Engineer: What is the starting design, and how does it sit?

Analyst: It is an antibody Fv against a type II toxin-antitoxin system RelE/ParE family toxin from Embleya hyalina. Every structure and binding outcome here is computed, and none is measured.

Engineer: The target sequence is MSYAVAYAPAAEVELRRLGPDPLRAFERGMGVLARDPYGHGSGPARAGYEDCRDATVADVVIRYEVSKSVLRVTVVRATPSPF

The starting design is VH: EVQLQESGPSLVKPSQTLSLTCSVTGDSVTKMLVSWIRKFPGNKLEYMGYITNNGYTNYHPSLKSRISITRDTSKNQYYLQLNSVTTEDTATYYCASSKSHVWGAGTTVTVSS VL: DIVLTQSPATLSVTPGDSVSLSCRASQSVSNNLHWYQQKSHESPRLLIKYASKLLSGIPSRFSGSGSGTDFTLSINSVETEDFGMYFCQQNSLGTVTFGGGTKLEIK

Predicted complex (target, then binder):
């Protein structure tokens, strides 16, 4: 079962800054994350808050929220990894 | 394989603008994000900012009023400008690529009258 | 600002010893914590990204662990080429900062 991916307005703005090739790679990687949003390479953004998570997807650092009841991942922030 | 090399003056006077160049070989600047980092005497590292592969910039808040990061895609070069320097800007300056995790060799800049 | 505190500031060891270097973040950085080595007169070298992912070409005696606020770089059986400075670095959303470093030196 794969989660649907949504983007908050701030994340949409940040993602447009990547350009087409990095954005395409990011979108492919989000497909992988959406199949297992609690999986390897992700973790809670804060201890005790398992559904607010950070991960790196195709060299983009994201913060996202998992809504289990509606099977949705919402990307709240997205910033290129600088290193 | 990607290589980066910093160049510019080794001595700059207070209140002047520090201008450095990062020259890239082995890949195109349109395909990488480049960051500028400096190391102060005493081995403290400070991230300064980056420029994305499509030209967007992000700057450390403490530098935002004085810093400019640009590039020239036809020359495969990145540029750092730091305005109104003081002796506290004396450091070794590096450019680094996110794509390969490679840093340049660094260039040491002294700010002194 | 997220402050990264590295301890100890200096670690004196004999080659063959196993060591652990600590990095503590003032607030959670999830797994966005990376480890660098810098030897005298060299540029920093990335050893470990995302807390525990060892870069290609880095010896397997290096490992990283931790998440959130508490991170450790471990060196199993230190070799003579391992002496130098070690820095942690975080790139949580909105900030990039480095720790103050740990000097690994020969006893």
């Amino acid at each position: 079962m794969s989660y649907a991916v949504a983007y908050a307005p701030a994340a949409e703005v940040e993602l447009r800054r990547l350009g087409p090739d990095p954005l395409r790679a990011f979108e492919r990687g989000m497909g992988v994350l959406a199949r297992d949003p609690y999986g390897h390479g992700s973790g809670p953004a804060r201890a005790g808050y398992e559904d607010c998570r950070d991960a790196t997807v195709a060299d983009v650092v994201i913060r996202y929220e998992v809504s289990k009841s509606v099977l949705r991942v919402t990307v709240v922030r997205a910033t290129p990894s600088p290193f | 394989e990607v290589q980066l090399q910093e160049s510019g003056p080794s001595l700059v006077k207070p209140s002047q603008t520090l201008s450095l160049t990062c020259s890239v070989t082995g890949d195109s600047v349109t395909k990488m994000l480049v960051s500028w980092i400096r190391k102060f005497p005493g081995n403290k590292l400070e991230y300064m900012g980056y420029i994305t592969n499509n030209g967007y910039t992000n700057y450390h808040p403490s530098l935002k009023s004085r810093i400019s990061i640009t590039r020239d895609t036809s020359k495969n070069q990145y540029y750092l400008q730091l305005n109104s320097v003081t002796t506290e800007d004396t450091a070794t300056y590096y450019c680094a690529s996110s794509k390969s995790h490679v840093w340049g060799a660094g260039t040491t800049v002294t700010v002194s009258s | 600002d997220i402050v990264l505190t590295q301890s100890p500031a200096t670690l004196s060891v004999t080659p063959g010893d196993s060591v652990s270097l600590s990095c503590r973040a003032s607030q959670s950085v999830s797994n966005n914590l990376h480890w660098y080595q810098q030897k005298s007169h060299e540029s920093p070298r990335l050893l470990i990204k995302y807390a525990s992912k060892l870069l290609s070409g880095i010896p397997s005696r290096f490992s990283g662990s931790g998440s959130g606020t508490d991170f450790t770089l471990s060196i199993n059986s230190v070799e003579t080429e391992d002496f130098g400075m070690y820095f942690c670095q975080q790139n949580s959303l909105g900030t990039v900062t480095f720790g103050g470093g740990t000097k690994l030196e020969i006893k």

Analyst: Numbering is sequential along each chain. Binder residues carry VH or VL, and unlabelled residues are the target's. The target's tail, Pro80 to Phe83, lies between the two domains, with Phe83 against VH Ile37, VH Tyr47, VH Trp103 and VL Gln89. CDR-H2 meets the target around Arg17, while the VL loops reach Gly41, Thr56 and Val61.

Engineer: What about a candidate with VH p.Ser98Tyr and VL p.Asn31Asp?

Analyst: Computed binding goes down sharply. VH Ser98, in CDR-H3, rests against Pro82 and Phe83, and VL Asn31, in CDR-L1, hydrogen-bonds to the Gly41 backbone. The candidate has no reliable placement. Crowding by the ring or the added charge could be responsible.

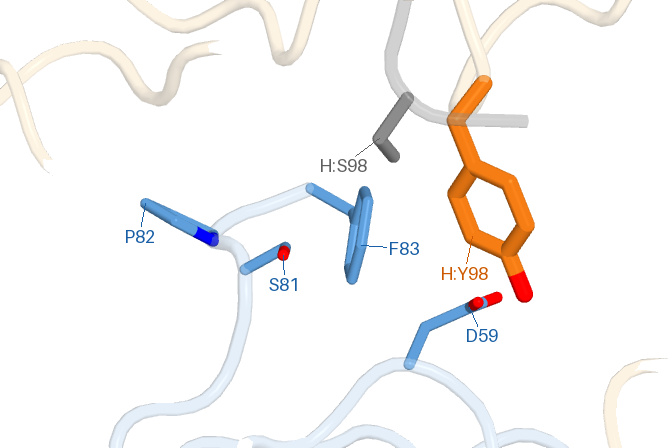
VH p.Ser98Tyr is shown near Pro82 and Phe83, with the old side chain gray, the new one orange and target residues blue. Only one of the repeated predictions is pictured each time, with dashes for its possible hydrogen bonds; the description keeps to bonds found in a majority of the models.

Engineer: And VL p.Gln89Leu with VL p.Asn91His, in CDR-L3?

Analyst: The pair is predicted to be harmless, with no gain, and is not kept. VL Leu89 still touches Phe83. VL His91 trades a hydrogen bond to Ser81 for packing on Val61 and Ser81, retaining Pro82.

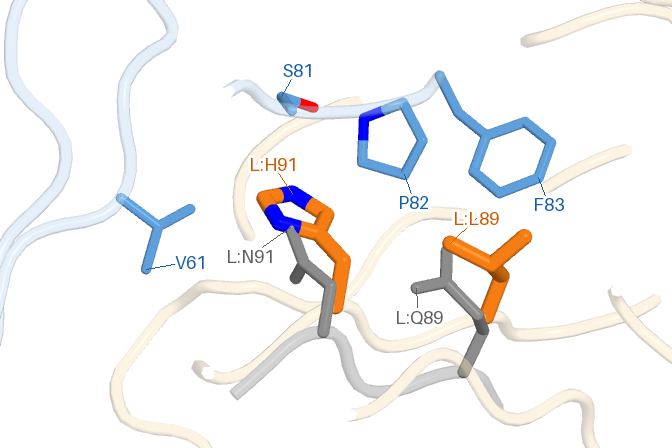
VL p.Gln89Leu and VL p.Asn91His appear with Val61, Ser81, Pro82 and Phe83.

Engineer: Suppose VL p.Gln89Leu comes with VH p.Asn54Asp.

Analyst: Predicted affinity decreases. VH Asn54, in CDR-H2, lies along Arg17, Leu18 and Gly19, but the candidate cannot be placed with confidence. The leucine's earlier tolerance casts suspicion on the aspartate, without proving it responsible.

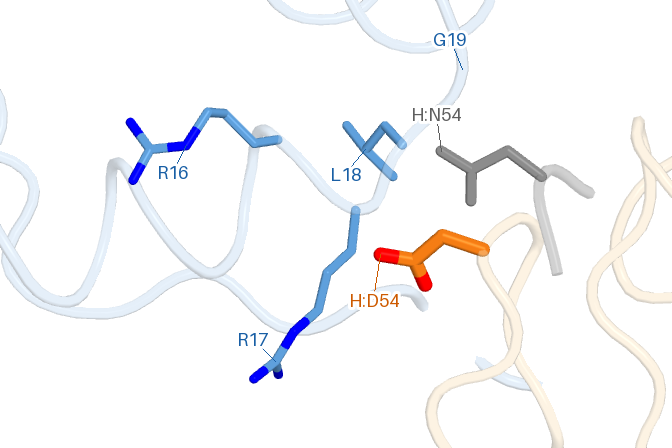
VH p.Asn54Asp is drawn beside Arg16 through Gly19.

Engineer: How do VH p.Asn53Gln and VL p.Ser30Ala fare?

Analyst: They are predicted to be helpful, and both enter the working design. In CDR-H2, the longer VH Gln53 reaches Pro22, giving up a hydrogen bond to the Leu18 backbone. In CDR-L1, VL Ala30 leaves Asp54, while VL Asn31 packs against Gly41. These exchanges don't clearly explain the gain.

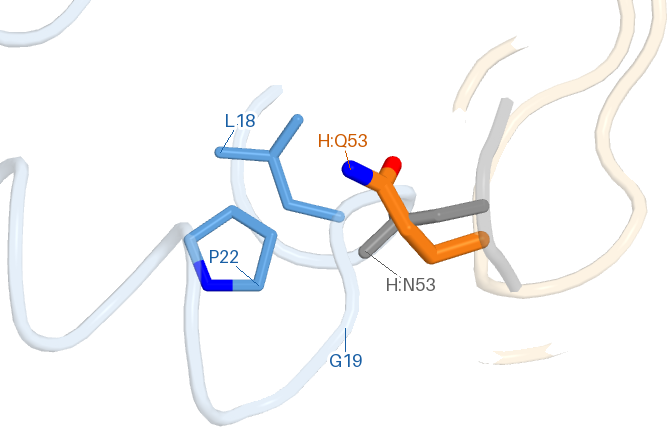
VH p.Asn53Gln is shown with Leu18, Gly19 and Pro22.

Engineer: What happens with VH p.Tyr56Phe and VL p.Leu93Ser?

Analyst: That candidate is far inferior by the score. Without its hydroxyl, VH Phe56 in CDR-H2 touches Arg17 but no longer hydrogen-bonds to it, and VH Asn54 loses its packing there. In CDR-L3, VL Leu93 covers Val61, Ile62, Arg63 and Arg77, whereas serine offers only a backbone bond to Arg77. Either loss may matter.

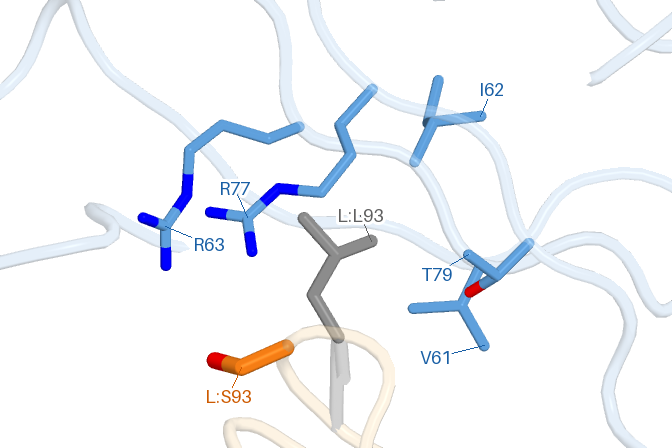
VL p.Leu93Ser faces Val61, Ile62, Arg63 and Arg77.

Engineer: Take VH p.Ser35Trp with VH p.Asn54Tyr.

Analyst: Predicted affinity decreases greatly, and no dependable pose emerges. VH Ser35, in CDR-H1, bonds to the Pro82 backbone and touches Phe83, while VH Asn54 bonds to the Arg16 and Leu18 backbones. Large rings may not fit where small polar groups sit so close to the main chain.

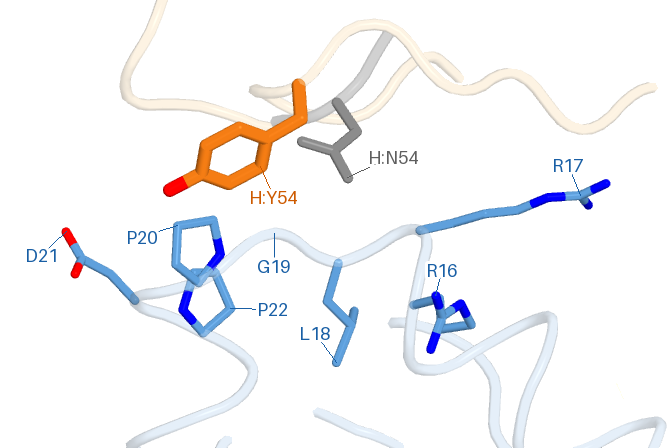
VH p.Asn54Tyr appears alongside Arg16 through Pro22.

Engineer: What does VH p.Tyr50Asn do alone?

Analyst: It is predicted to be harmful. This CDR-H2 tyrosine lies against Pro80 and Pro82, but asparagine only grazes Pro82, and VH Tyr56 loses its bond to Arg17. Aromatic faces pair well with proline rings, which probably explains the cost.

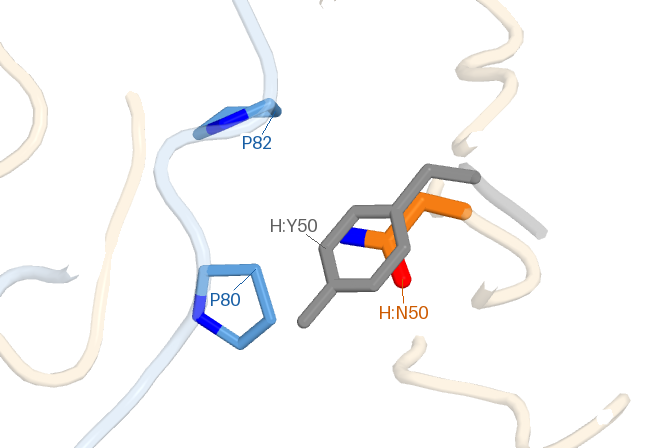
VH p.Tyr50Asn is drawn with Pro80 and Pro82.

Engineer: And VH p.Tyr56Glu with VL p.Val96Pro?

Analyst: Computed binding stays about level, and the working design stands. VH Glu56 lets go of Arg17, and VL Pro96, in CDR-L3, keeps Phe83 but not Pro82. The pose shifts, shedding several CDR-H2 contacts while VL Ser28 gains His40 and VL Asn32 bonds to the Thr56 backbone. The two sides may offset each other.

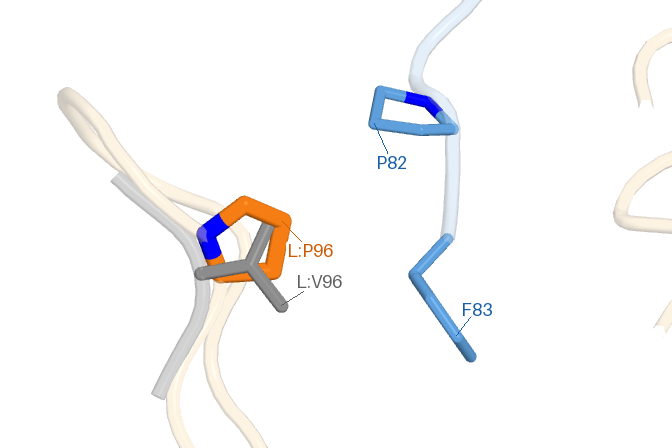
VL p.Val96Pro is shown by Pro82 and Phe83, with the old binder overlaid on the new pose.

Engineer: What about VH p.Tyr50His with VH p.Tyr56Asn?

Analyst: Computed binding goes down steeply. VH His50 retains Pro82 but misses Pro80. VH Asn56 bonds to the Arg17 backbone, while VH Asn54 loses its bond to Arg16. The smaller ring may cover the prolines poorly, though the edits aren't separated.

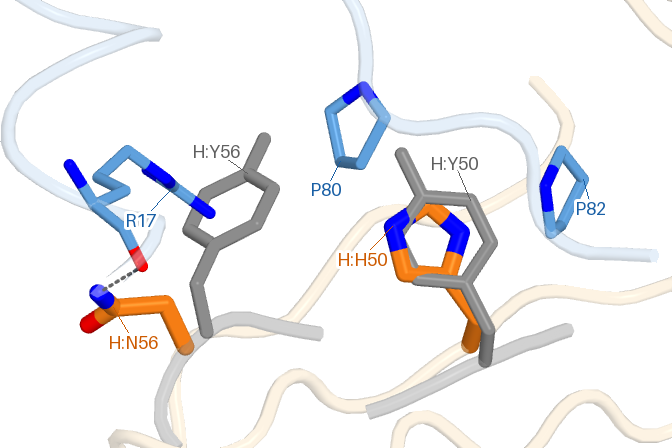
VH p.Tyr50His and VH p.Tyr56Asn appear with Arg17, Pro80 and Pro82.

Engineer: How does VH p.Thr52Val compare?

Analyst: It is inferior by the score. This CDR-H2 threonine hydrogen-bonds to the Arg17 backbone, whereas valine merely brushes Arg17 and Pro80. Their shapes are similar, so the missing hydroxyl is the likely cause.

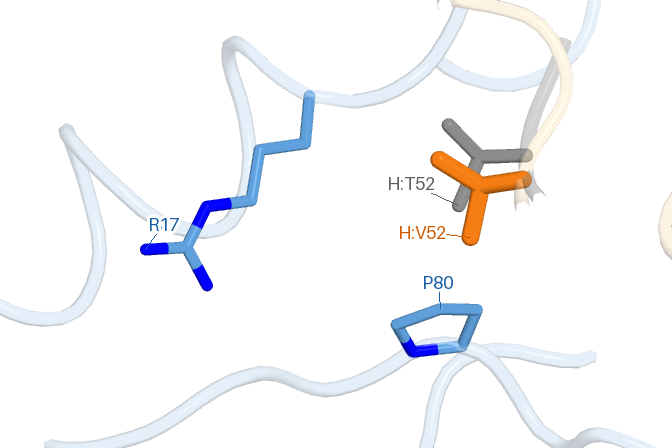
VH p.Thr52Val is drawn near Arg17 and Pro80.

Engineer: And VH p.Ser98Glu?

Analyst: It is predicted to be very harmful. The serine's fit against Pro82 and Phe83 gives way to an uncertain pose. Together with the tyrosine candidate, this suggests little room here, and burying a charge could add to the cost.

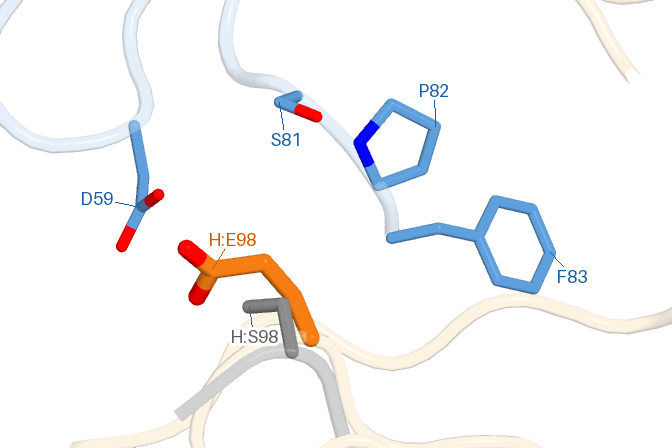
VH p.Ser98Glu is shown with Asp59, Ser81, Pro82 and Phe83.

Engineer: What comes of VH p.Gln53His with VL p.Asn31His?

Analyst: Predicted affinity decreases. VH His53 keeps Pro22 and adds Leu18, and VL His31 still touches Gly41, so the contacts don't account for the drop.

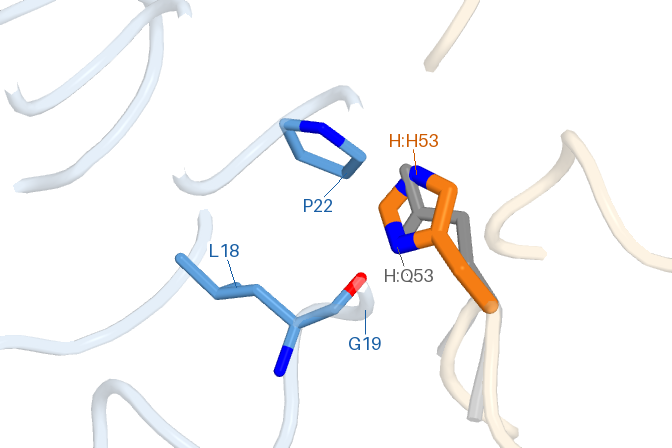
VH p.Gln53His appears beside Leu18, Gly19 and Pro22.

Engineer: Consider VL p.Leu93Gln.

Analyst: Computed binding goes up, and the edit joins the working design. The pose shifts as VL Gln93 leaves the Val61 patch for Ser42 and Asp54, bonding to Thr56 through its own backbone. VL Asn32 gains a bond to the Thr56 backbone, and VH Ser98 to that of Pro82. These apparently outweigh the loss of VH Tyr50's packing on Pro80 and of the bonds from VH Thr52 to Arg17 and VH Asn54 to Arg16.

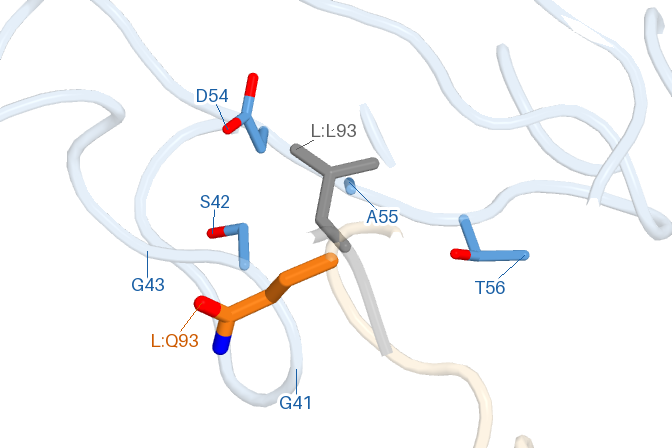
VL p.Leu93Gln is shown near Ser42, Asp54 and Thr56, with the old binder overlaid on the new pose.

Engineer: What about VH p.Tyr50Trp with VL p.Val29Phe?

Analyst: Predicted affinity decreases markedly. VH Tyr50 now bonds to the Pro80 backbone, but tryptophan keeps only the Pro82 packing. VL Phe29, in CDR-L1, loses valine's faint touch on Gly41. The pose moves, regaining Arg17 contacts while VH Ser35 and VH Ser98 lose their bonds to Pro82. Added bulk may be displacing the tail.

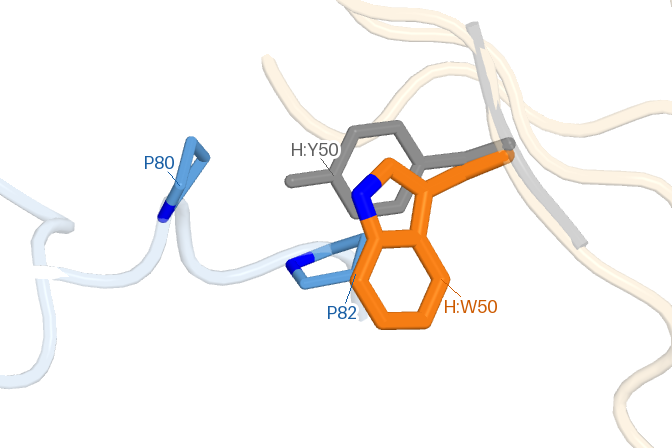
VH p.Tyr50Trp is drawn with Pro80 and Pro82, with the old binder overlaid on the new pose.

Engineer: And VH p.Thr30Ser with VL p.Gln93Ile?

Analyst: The pair is inferior by the score. VH position 30, in CDR-H1, has no lasting contact either way. VL Ile93 returns to the patch leucine occupied, and the shifted pose loses the bonds from VL Asn32 to Thr56 and VH Ser98 to Pro82. A hydrophobic side chain here seems to favor the earlier arrangement.

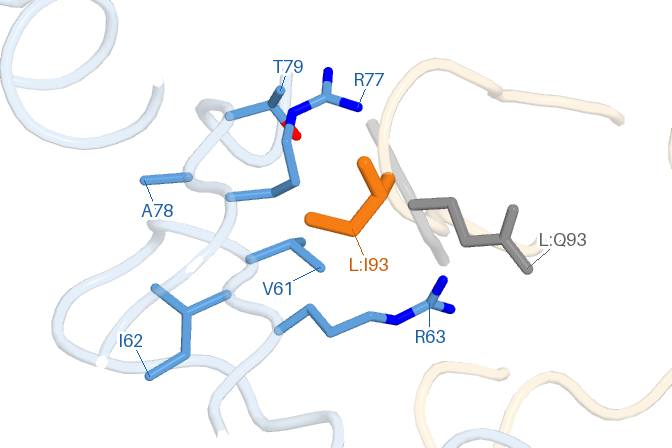
VL p.Gln93Ile faces Val61, Ile62, Arg63 and Arg77, with the old binder overlaid on the new pose.

Engineer: How do VH p.Tyr50Pro and VL p.Tyr50Leu fare?

Analyst: Computed binding goes down a long way. VH Pro50 holds neither target proline. In CDR-L2, VL Leu50 touches Thr56 but cannot make tyrosine's hydrogen bond to Asp59. The pose shifts, again costing the VL Asn32 and VH Ser98 bonds. Either substitution could contribute.

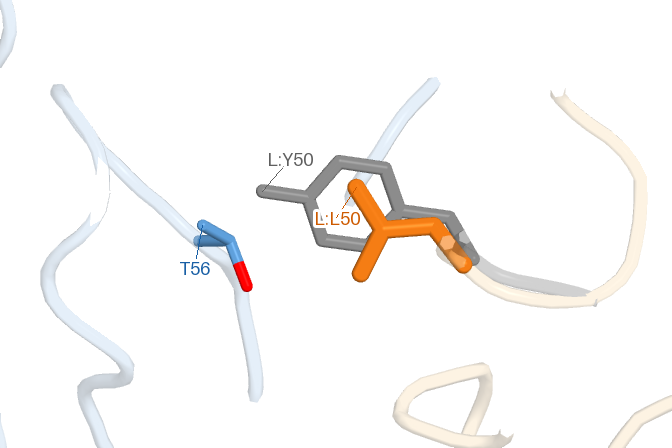
VL p.Tyr50Leu appears beside Thr56, with the old binder overlaid on the new pose.

Engineer: What about VH p.Gln53Asp with VH p.Asn58Glu?

Analyst: This candidate is superior by the score, and both edits are kept. VH Gln53 only skims Pro80 in this pose, whereas aspartate forms a salt bridge with Arg17. VH position 58, also in CDR-H2, has no stable contact before or after. The charge pair is a plausible explanation, though neither edit appears alone.

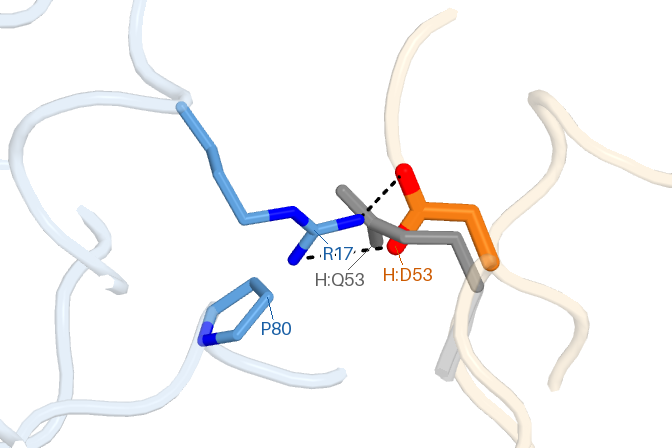
VH p.Gln53Asp is shown with Arg17 and Pro80.

Engineer: Which design is best overall?

Analyst: That one, which carries VH p.Asn53Asp, VH p.Asn58Glu, VL p.Ser30Ala and VL p.Leu93Gln. Its predicted affinity is far above the start's, and its interface is confidently modelled.

The final design is VH: EVQLQESGPSLVKPSQTLSLTCSVTGDSVTKMLVSWIRKFPGNKLEYMGYITDNGYTEYHPSLKSRISITRDTSKNQYYLQLNSVTTEDTATYYCASSKSHVWGAGTTVTVSS VL: DIVLTQSPATLSVTPGDSVSLSCRASQSVANNLHWYQQKSHESPRLLIKYASKLLSGIPSRFSGSGSGTDFTLSINSVETEDFGMYFCQQNSQGTVTFGGGTKLEIK

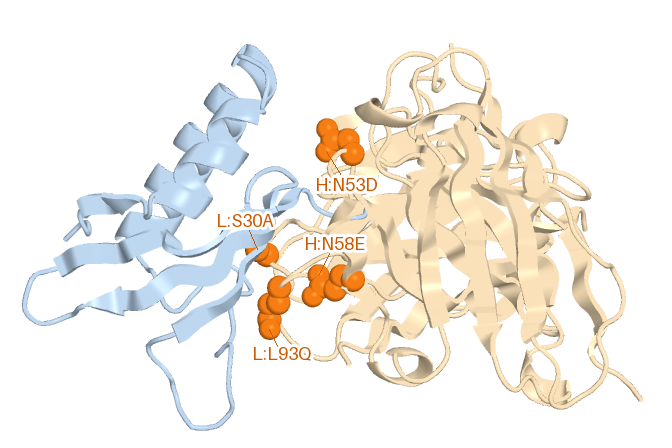
The final complex has the target in pale blue, the binder in pale orange and the side chains that differ from the start as orange spheres.

Engineer: So what does this target want from a binder?

Analyst: The predictions favor a close fit around its tail. Phe83 nestles among VH Ile37, VH Tyr47, VH Trp103, VL Tyr36 and VL Val96. Small serines at VH 35 and 98 bond to the Pro82 backbone, and tyrosine at VH 50 spans Pro80 and Pro82.

Around that core, they favor polar partners: VL Gln93 and VL Asn32 near Thr56, VL Lys49 and VL Tyr50 at Asp59, VH Asp53 at Arg17, and VH Asn54 at Glu14. An acid near Arg17 is not enough by itself, since the candidate with VH Asp54 fares worse.

They disfavor bulk or charge at VH 98, replacing VH Tyr50, and a hydrophobic residue at VL 93. Removing the VH Thr52 hydroxyl is costly in the earlier pose, and large rings at VH 35 and 54 are suspect, though that evidence comes from paired edits.